# Reshaping an antibody Fv against a Rhizobium DUF2274 protein

The target is a DUF2274 domain-containing protein from Rhizobium.

Target (residues unprefixed): MFSDQGKGPPPKGPMDPELLEIIYKNVEMVHKAARLKTPPHKLAVIAAEMYNELLGRVVDVRDRAIVEAVIPILGNELRKRLLEATSEPGSGKRSAS

Starting Fv (heavy chain H: and light chain L:, each numbered sequentially): VH: EVQLQESGPSLVKPSQTLSLTCSVTGDSITSGFWSWIRKFPGNKLEYMGYIGYGGSTVYHPSLKSRISITRDTSKNQYYLQLNSVTTEDTATYYCAREDDFYWGQGTSVTVSS VL: DIVLTQSPATLSVTPGDSVSLSCRASQSVYKYLHWYQQKSHESPRLLIKYISESVSGIPSRFSGSGSGTDFTLSINSVETEDFGMYFCQQYDSSPMTFGGGTKLEIK

Computed backbone of the complex, before any changes:
Amino acid sequence: MFSDQGKGPPPKGPMDPELLEIIYKNVEMVHKAARLKTPPHKLAVIAAEMYNELLGRVVDVRDRAIVEAVIPILGNELRKRLLEATSEPGSGKRSAS
Amino acid sequence: EVQLQESGPSLVKPSQTLSLTCSVTGDSITSGFWSWIRKFPGNKLEYMGYIGYGGSTVYHPSLKSRISITRDTSKNQYYLQLNSVTTEDTATYYCAREDDFYWGQGTSVTVSS
Amino acid sequence: DIVLTQSPATLSVTPGDSVSLSCRASQSVYKYLHWYQQKSHESPRLLIKYISESVSGIPSRFSGSGSGTDFTLSINSVETEDFGMYFCQQYDSSPMTFGGGTKLEIK
């Protein structure tokens, strides 16, 4: 059986568009800072994944103070991941800092 | 240095499921986007789909009803399953790391009675 | 789906010639247009990214140009090692698509 287990509790109902917009802007900012030219359709997938990760880490996503404190943490984790994944295109090597 | 190696059967009968493995070394499959691409006889390339670092999948609409891309992060492998194959699925199948446009060697699969 | 139409389908040349390969997109792909080379029994190799950006390890005789829907891969003074298939790819919209290819062959 091949599976990838989700994190934390199940999502709590329909996605909040305002929260998603905040997350998308964070994802976009992180990619811009890494000088990556990731197309919007890929940024959307990353934002959706970060949204789901936020739902697993925060008891109540309606608590905007908590959410706004956690999003930068998730953004920094993404930044670290992008630094590990950065490589010369077509080379198969990672770019080291 | 990352390496991607496709493996699986070279011959599959019509109506069966094609199952392929991409074995990745030198990088974690949780750190990027990982895809399957195939090249048909006559040199036509088709992007089949991907699995993102968080496990989300996106598939080519024409394949969505019969494709599955999964992974096992403990083995650092990801997989293609293509159900109900026909001779038109005969192709060379590549796995690829999309973040840097890097492709595996490819594996040739023939679908034939 | 964005259709990429490559022309010509086959281009026969003598080493030393300079050539241009065309890729036309059915709609704008912004800057997300890449070129690959594939030789017999090999994996595709990225030649040019984002229309015109160079790729480390690729000879400078390869260059890309264009905008919007019209794109060109240029090879200045073709060498014998350059014969093979050339594909454009759009990365702008899902599903990501490839052109039908141009075969560069010896005259």

Every structure and binding effect here comes from computation rather than experiment.

## Trial 1

The first swap is H: glycine 54 to tryptophan, in CDR-H2, where the glycine only hydrogen-bonds through its backbone to target Glu49. The variant is a better predicted binder and becomes the running best. Tryptophan keeps that bond and lies against Glu49, Met50, Glu53, Leu78 and Arg81, probably covering helical surface that glycine leaves bare.

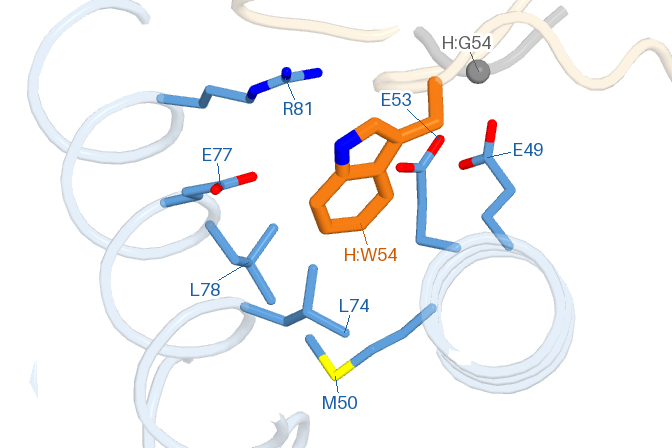
H: glycine 54 (gray) to tryptophan (orange), with target Glu49, Met50, Glu53, Leu78 and Arg81 (blue). Throughout, dashed lines are the polar contacts of just the one model drawn; the discussion ignores those that don't recur across predictions.

## Trial 2

In CDR-L3, L: aspartate 92 to serine accompanies L: serine 94 to threonine. Both originals graze His41, and the aspartate also Pro39. The pair is predicted to be harmless but no improvement, and is dropped. L:Thr94 rests more fully on His41, to no evident benefit.

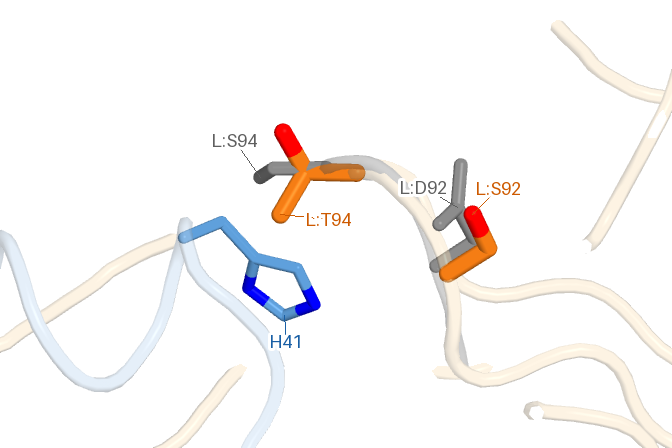
L: aspartate 92 to serine and L: serine 94 to threonine, beside His41.

## Trial 3

This trial combines H: serine 31 to arginine, H: tyrosine 50 to phenylalanine, H: glycine 52 to phenylalanine and L: glutamate 53 to threonine. Beforehand, H:Ser31 touches Arg81, H:Tyr50 meets Lys42 and Val45, H:Gly52 brushes Glu49, and L:Glu53 salt-bridges Lys37.

The set is predicted to be severely damaging and is discarded. No reliable pose emerges, but crowding at H:52, repulsion from Arg81 and the missing salt bridge are all plausible causes.

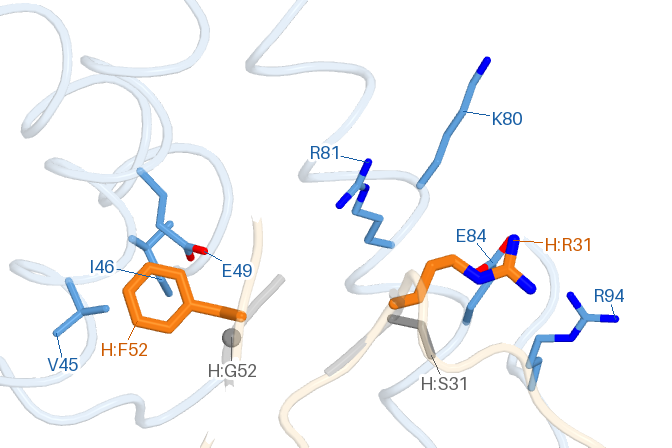
H: serine 31 to arginine and H: glycine 52 to phenylalanine, overlaid on the earlier pose near Glu49 and Arg81.

## Trial 4

H: aspartate 99 to threonine and L: tyrosine 91 to glutamate alter both CDR3 loops. The aspartate has no steady partner. The tyrosine lies against Pro39 and Lys42, hydrogen-bonding to Lys42 and, through its backbone, to His41.

The pair is predicted to stabilize the complex greatly and is kept. In a shifted pose, L:Glu91 retains the packing and backbone bond and salt-bridges Lys42, while H:Thr99 skims Leu36, Ala85 and Thr86. Charge pairing is an attractive explanation, though neither swap is tested alone.

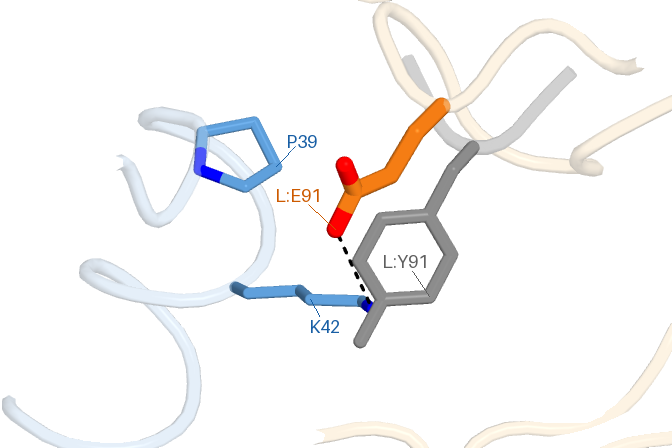
L: tyrosine 91 to glutamate, with Pro39 and Lys42.

## Trial 5

Next come H: tyrosine 53 to leucine and L: aspartate 92 to asparagine. The CDR-H2 tyrosine contacts Ile46, Leu78, Arg81 and Leu82 and hydrogen-bonds to target His31; the aspartate grazes His41.

The swaps are predicted to be tolerated, without gain, so the running best stands. Leucine gives up His31 and Leu78, but the pose shifts and H:Ser31 picks up Arg81 and Glu84, perhaps compensating.

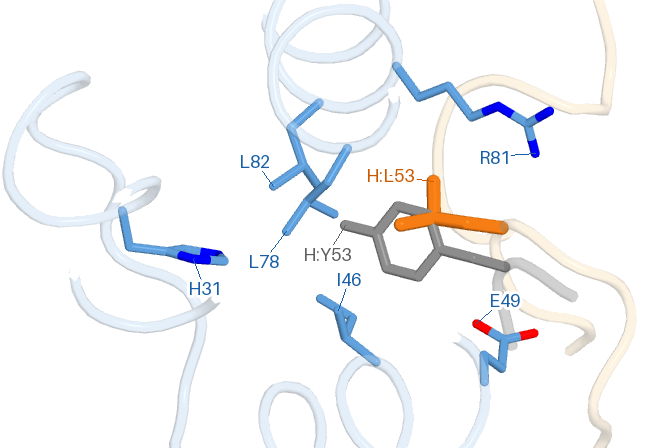
H: tyrosine 53 to leucine, among target His31, Ile46, Leu78, Arg81 and Leu82.

## Trial 6

L: lysine 31 to tyrosine and L: tyrosine 50 to tryptophan replace CDR-L1 and CDR-L2 residues that lean on Lys37. This is expected neither to help nor to hurt, and is not kept. The pose moves, yet both new rings still meet Lys37, suggesting that extra bulk adds little here.

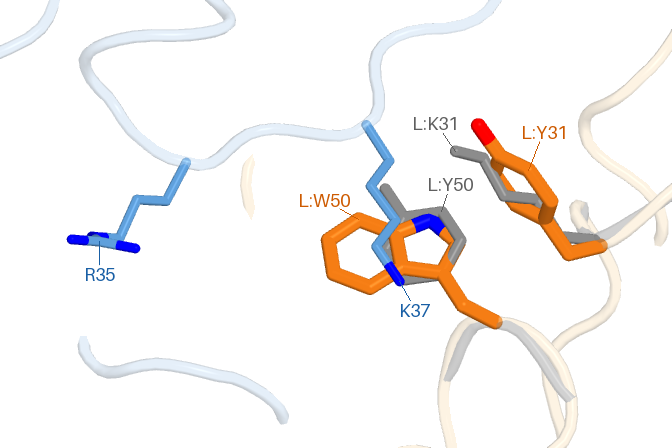
L: lysine 31 to tyrosine and L: tyrosine 50 to tryptophan near Arg35 and Lys37, with the old binder overlaid on the new pose.

## Trial 7

H: tyrosine 53 to leucine returns, now with H: tryptophan 34 to arginine in CDR-H1. The tyrosine reaches target His31, Ile46, Leu78, Arg81 and Leu82, whereas the tryptophan makes no lasting contact.

This combination is predicted to be advantageous and becomes the running best. Leucine packs against Ile46 and Arg81 and preserves backbone bonds to Glu49 and Arg81. H:Arg34 stays off the target, and although H:Thr99 settles against Ala85, the contacts do not clearly explain the gain.

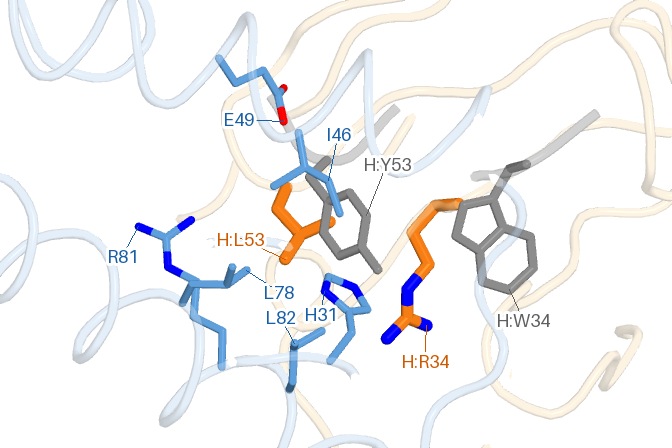
H: tyrosine 53 to leucine and H: tryptophan 34 to arginine, with Ile46, Glu49 and Arg81.

## Trial 8

L: tyrosine 30 to asparagine changes a CDR-L1 residue with no steady contact, and L: aspartate 92 to asparagine one that just reaches His41. Predicted binding is about the same, so neither is retained. The asparagines find no new partners.

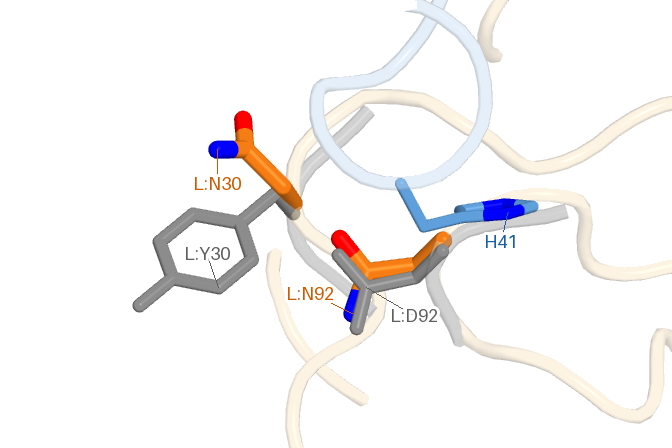
L: tyrosine 30 to asparagine and L: aspartate 92 to asparagine, with His41.

## Trial 9

The swaps are H: leucine 53 to phenylalanine, H: tryptophan 54 to glycine, L: glutamate 91 to aspartate and L: methionine 96 to alanine. The heavy-chain pair covers the helical patch around Ile46, Glu49 and Arg81, and the light-chain pair holds His41 and Lys42.

The result is a poorer predicted binder and is set aside. In the shifted pose, phenylalanine adds Leu78 and Leu82 and aspartate keeps the Lys42 salt bridge, but glycine and alanine lose their predecessors' packing. Given trial 1, removing the tryptophan probably contributes.

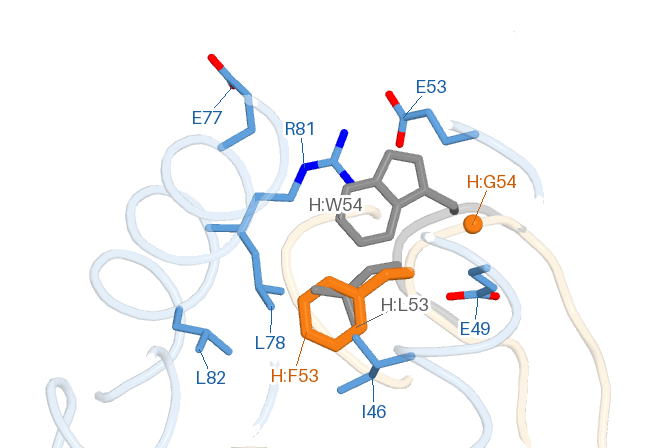
H: leucine 53 to phenylalanine and H: tryptophan 54 to glycine, with Ile46, Glu49, Leu78 and Arg81.

## Trial 10

H: glycine 52 to histidine and H: serine 56 to arginine both sit by Glu49, which the glycine brushes and the serine hydrogen-bonds through backbone and side chain. The pair is expected to hurt badly and is rejected.

Histidine bonds to Glu49, but arginine loses the serine's bonds and merely lies along Val45, Ala48 and Glu49. The pose shifts and H:Leu53 leaves Ile46, suggesting that the larger residues unseat the loop.

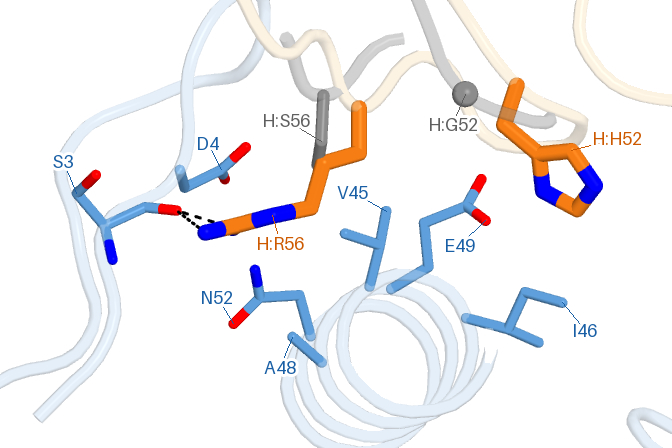
H: glycine 52 to histidine and H: serine 56 to arginine, near Val45, Ile46, Ala48 and Glu49.

## Trial 11

Here H: glycine 52 to alanine joins H: valine 58 to threonine, H: phenylalanine 101 to tryptophan and L: methionine 96 to leucine. The glycine skims Glu49 and the valine Val45, the phenylalanine has no steady contact, and the methionine presses on His41 and Lys42.

Together they are predicted to be helpful, and all are carried forward. H:Ala52 lightly touches Val45 and Glu49, L:Leu96 only grazes His41 and Lys42, and the other two stay clear. Meanwhile H:Tyr50 gains Lys42 and L:Tyr50 bonds to the Lys37 backbone, so the benefit may be indirect; no single swap can claim it.

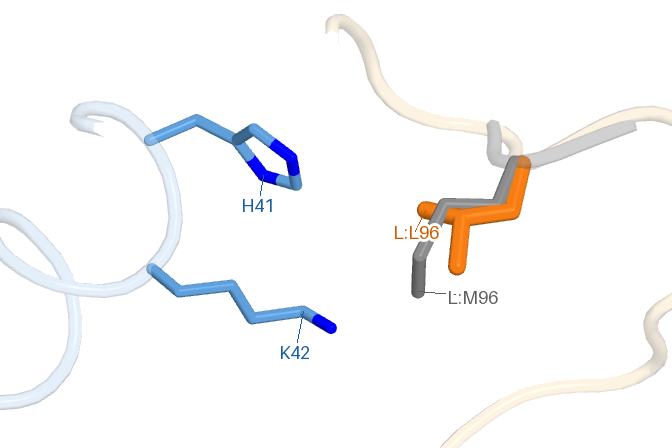
L: methionine 96 to leucine, beside His41 and Lys42.

## Trial 12

H: glycine 55 to leucine is paired with L: serine 93 to aspartate. The glycine's backbone bonds to Glu49, and the serine barely reaches His41. The swaps are predicted to destabilize the complex and are dropped. Both contacts survive, although H:Tyr50 loses Val45. The loop may need glycine's flexibility, but the cause is uncertain.

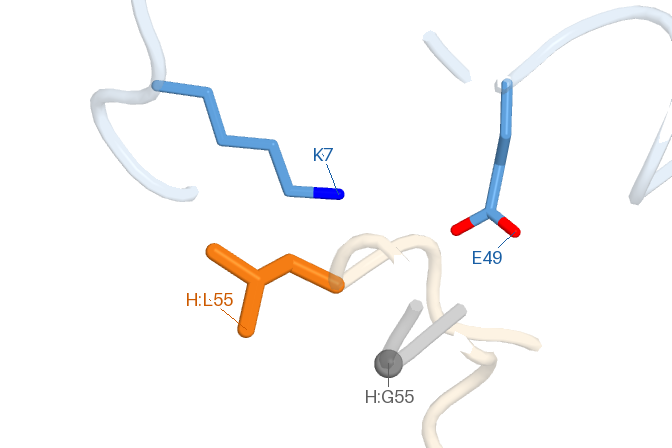
H: glycine 55 to leucine, with Lys7 and Glu49.

## Trial 13

This trial makes H: leucine 53 to asparagine, H: tryptophan 54 to arginine, H: serine 56 to lysine and L: glutamate 53 to aspartate. The heavy-chain originals grip Glu49 and the surrounding helices, while L:Glu53 pairs with Lys37.

The variant is a far poorer predicted binder and is abandoned. It cannot be placed with confidence. Presumably, positive charge near target Glu49 and Glu53 cannot replace fitted packing and hydrogen bonds.

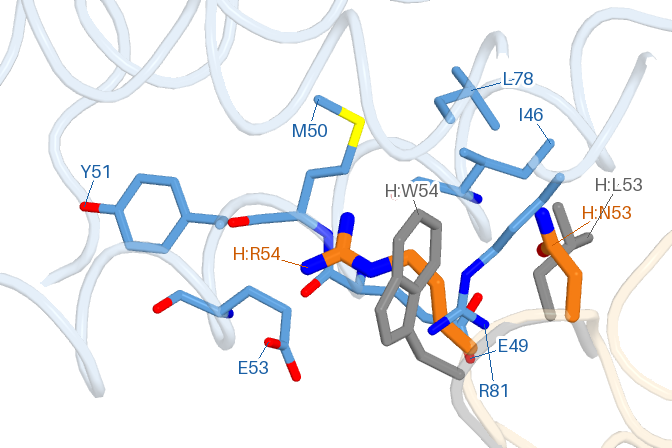
H: leucine 53 to asparagine and H: tryptophan 54 to arginine, overlaid on the earlier pose near target Ile46, Glu49, Glu53 and Arg81.

## Trial 14

L: aspartate 92 to asparagine, at the edge of His41, now appears alone. It is predicted to be harmless, leaving the running best unchanged. Asparagine makes the same glancing contact, so this charge seems unimportant.

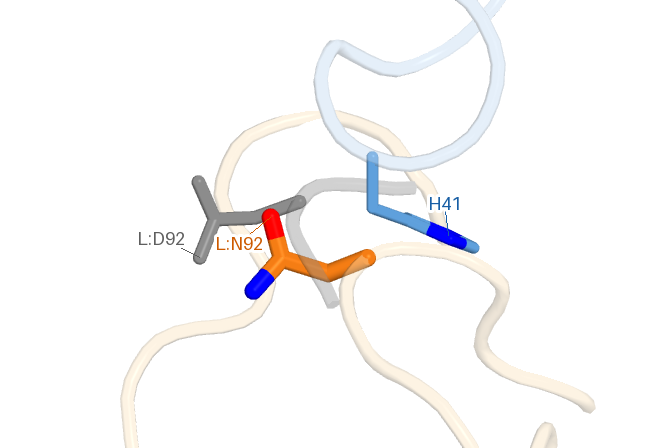
L: aspartate 92 to asparagine, beside His41.

## Trial 15

L: lysine 31 to asparagine changes a residue that now only brushes Lys37. The swap is predicted to be tolerated but brings no gain and is not adopted. Asparagine touches Lys37 just as lightly, suggesting there is little repulsion to relieve.

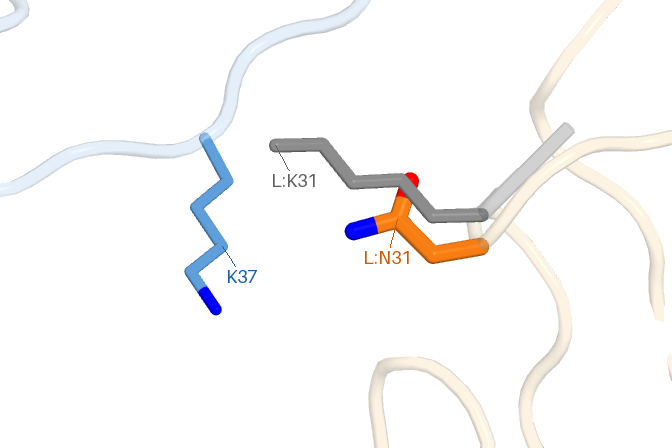
L: lysine 31 to asparagine, beside Lys37.

## Trial 16

H: leucine 53 to glutamine comes with H: tryptophan 54 to tyrosine. The leucine rests on Ile46, and the tryptophan spans target Glu49, Met50, Glu53, Leu78 and Arg81.

The pair is predicted to be harmful and is discarded. Glutamine keeps Ile46 but loses the backbone bond to Glu49, and tyrosine misses Met50 and Leu78. Reduced hydrophobic coverage is a likely factor.

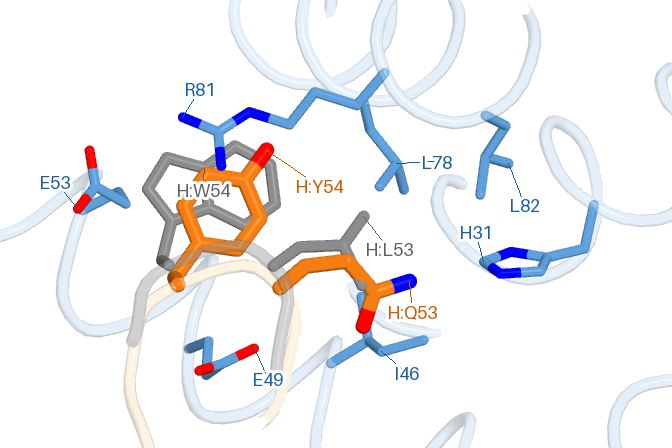
H: leucine 53 to glutamine and H: tryptophan 54 to tyrosine, with Ile46, Glu49, Leu78 and Arg81.

## Trial 17

H: serine 28 to lysine, in CDR-H1, accompanies H: tryptophan 54 to glutamate. The serine grazes Glu84, and the tryptophan covers the patch around Met50 and Leu78.

These swaps are predicted to be very damaging and are not kept. There is no dependable pose, but glutamate would remove the ring and put negative charge beside target Glu49 and Glu53, which could explain the loss.

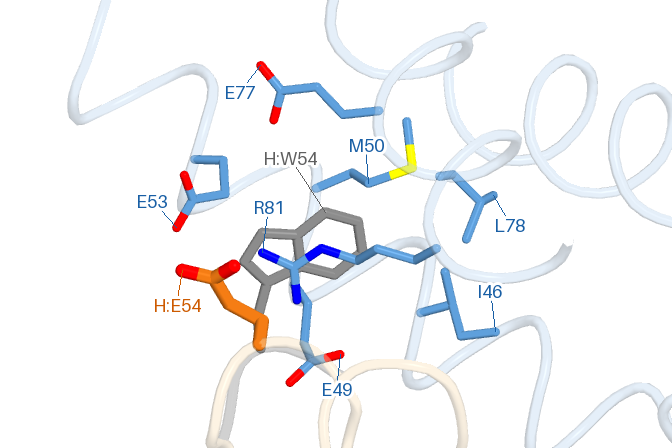
H: tryptophan 54 to glutamate, overlaid on the earlier pose with target Glu49, Met50, Glu53 and Leu78.

## What the target wants

The overall best, from trial 11, combines the swaps of trials 1, 4, 7 and 11 and is a far better predicted binder than the start.

Final Fv: VH: EVQLQESGPSLVKPSQTLSLTCSVTGDSITSGFRSWIRKFPGNKLEYMGYIALWGSTTYHPSLKSRISITRDTSKNQYYLQLNSVTTEDTATYYCARETDWYWGQGTSVTVSS VL: DIVLTQSPATLSVTPGDSVSLSCRASQSVYKYLHWYQQKSHESPRLLIKYISESVSGIPSRFSGSGSGTDFTLSINSVETEDFGMYFCQQEDSSPLTFGGGTKLEIK

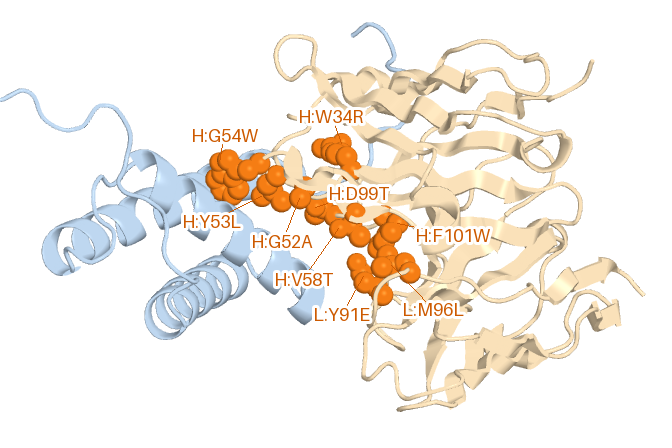
The final complex, with the target pale blue, the binder pale orange and the changed side chains as orange spheres.

The predictions favor a CDR-H2 fitted closely around Glu49. That means a large aromatic at H:54, with tryptophan reaching Met50 and Leu78, and leucine or tyrosine at H:53 against Ile46. Their neighbors do best when small: glycine or alanine at H:52, glycine at H:55 and a hydrogen-bonding serine at H:56.

Around the target's lysines, the favored designs offer acids and aromatics. H:Glu98 pairs with Lys42 and L:Glu53 with Lys37, while H:Phe33 and H:Tyr50 cover Lys42 and Val45. L:Glu91, part of the largest predicted gain, holds Pro39 and His41, although its Lys42 salt bridge is not evident in the final model.

Swaps at L:30, L:31, L:92 and L:94 make little predicted difference. The changes to avoid, judging mostly from combined swaps, are bulk at H:52, H:55 or H:56 and a smaller or charged replacement for H:Trp54.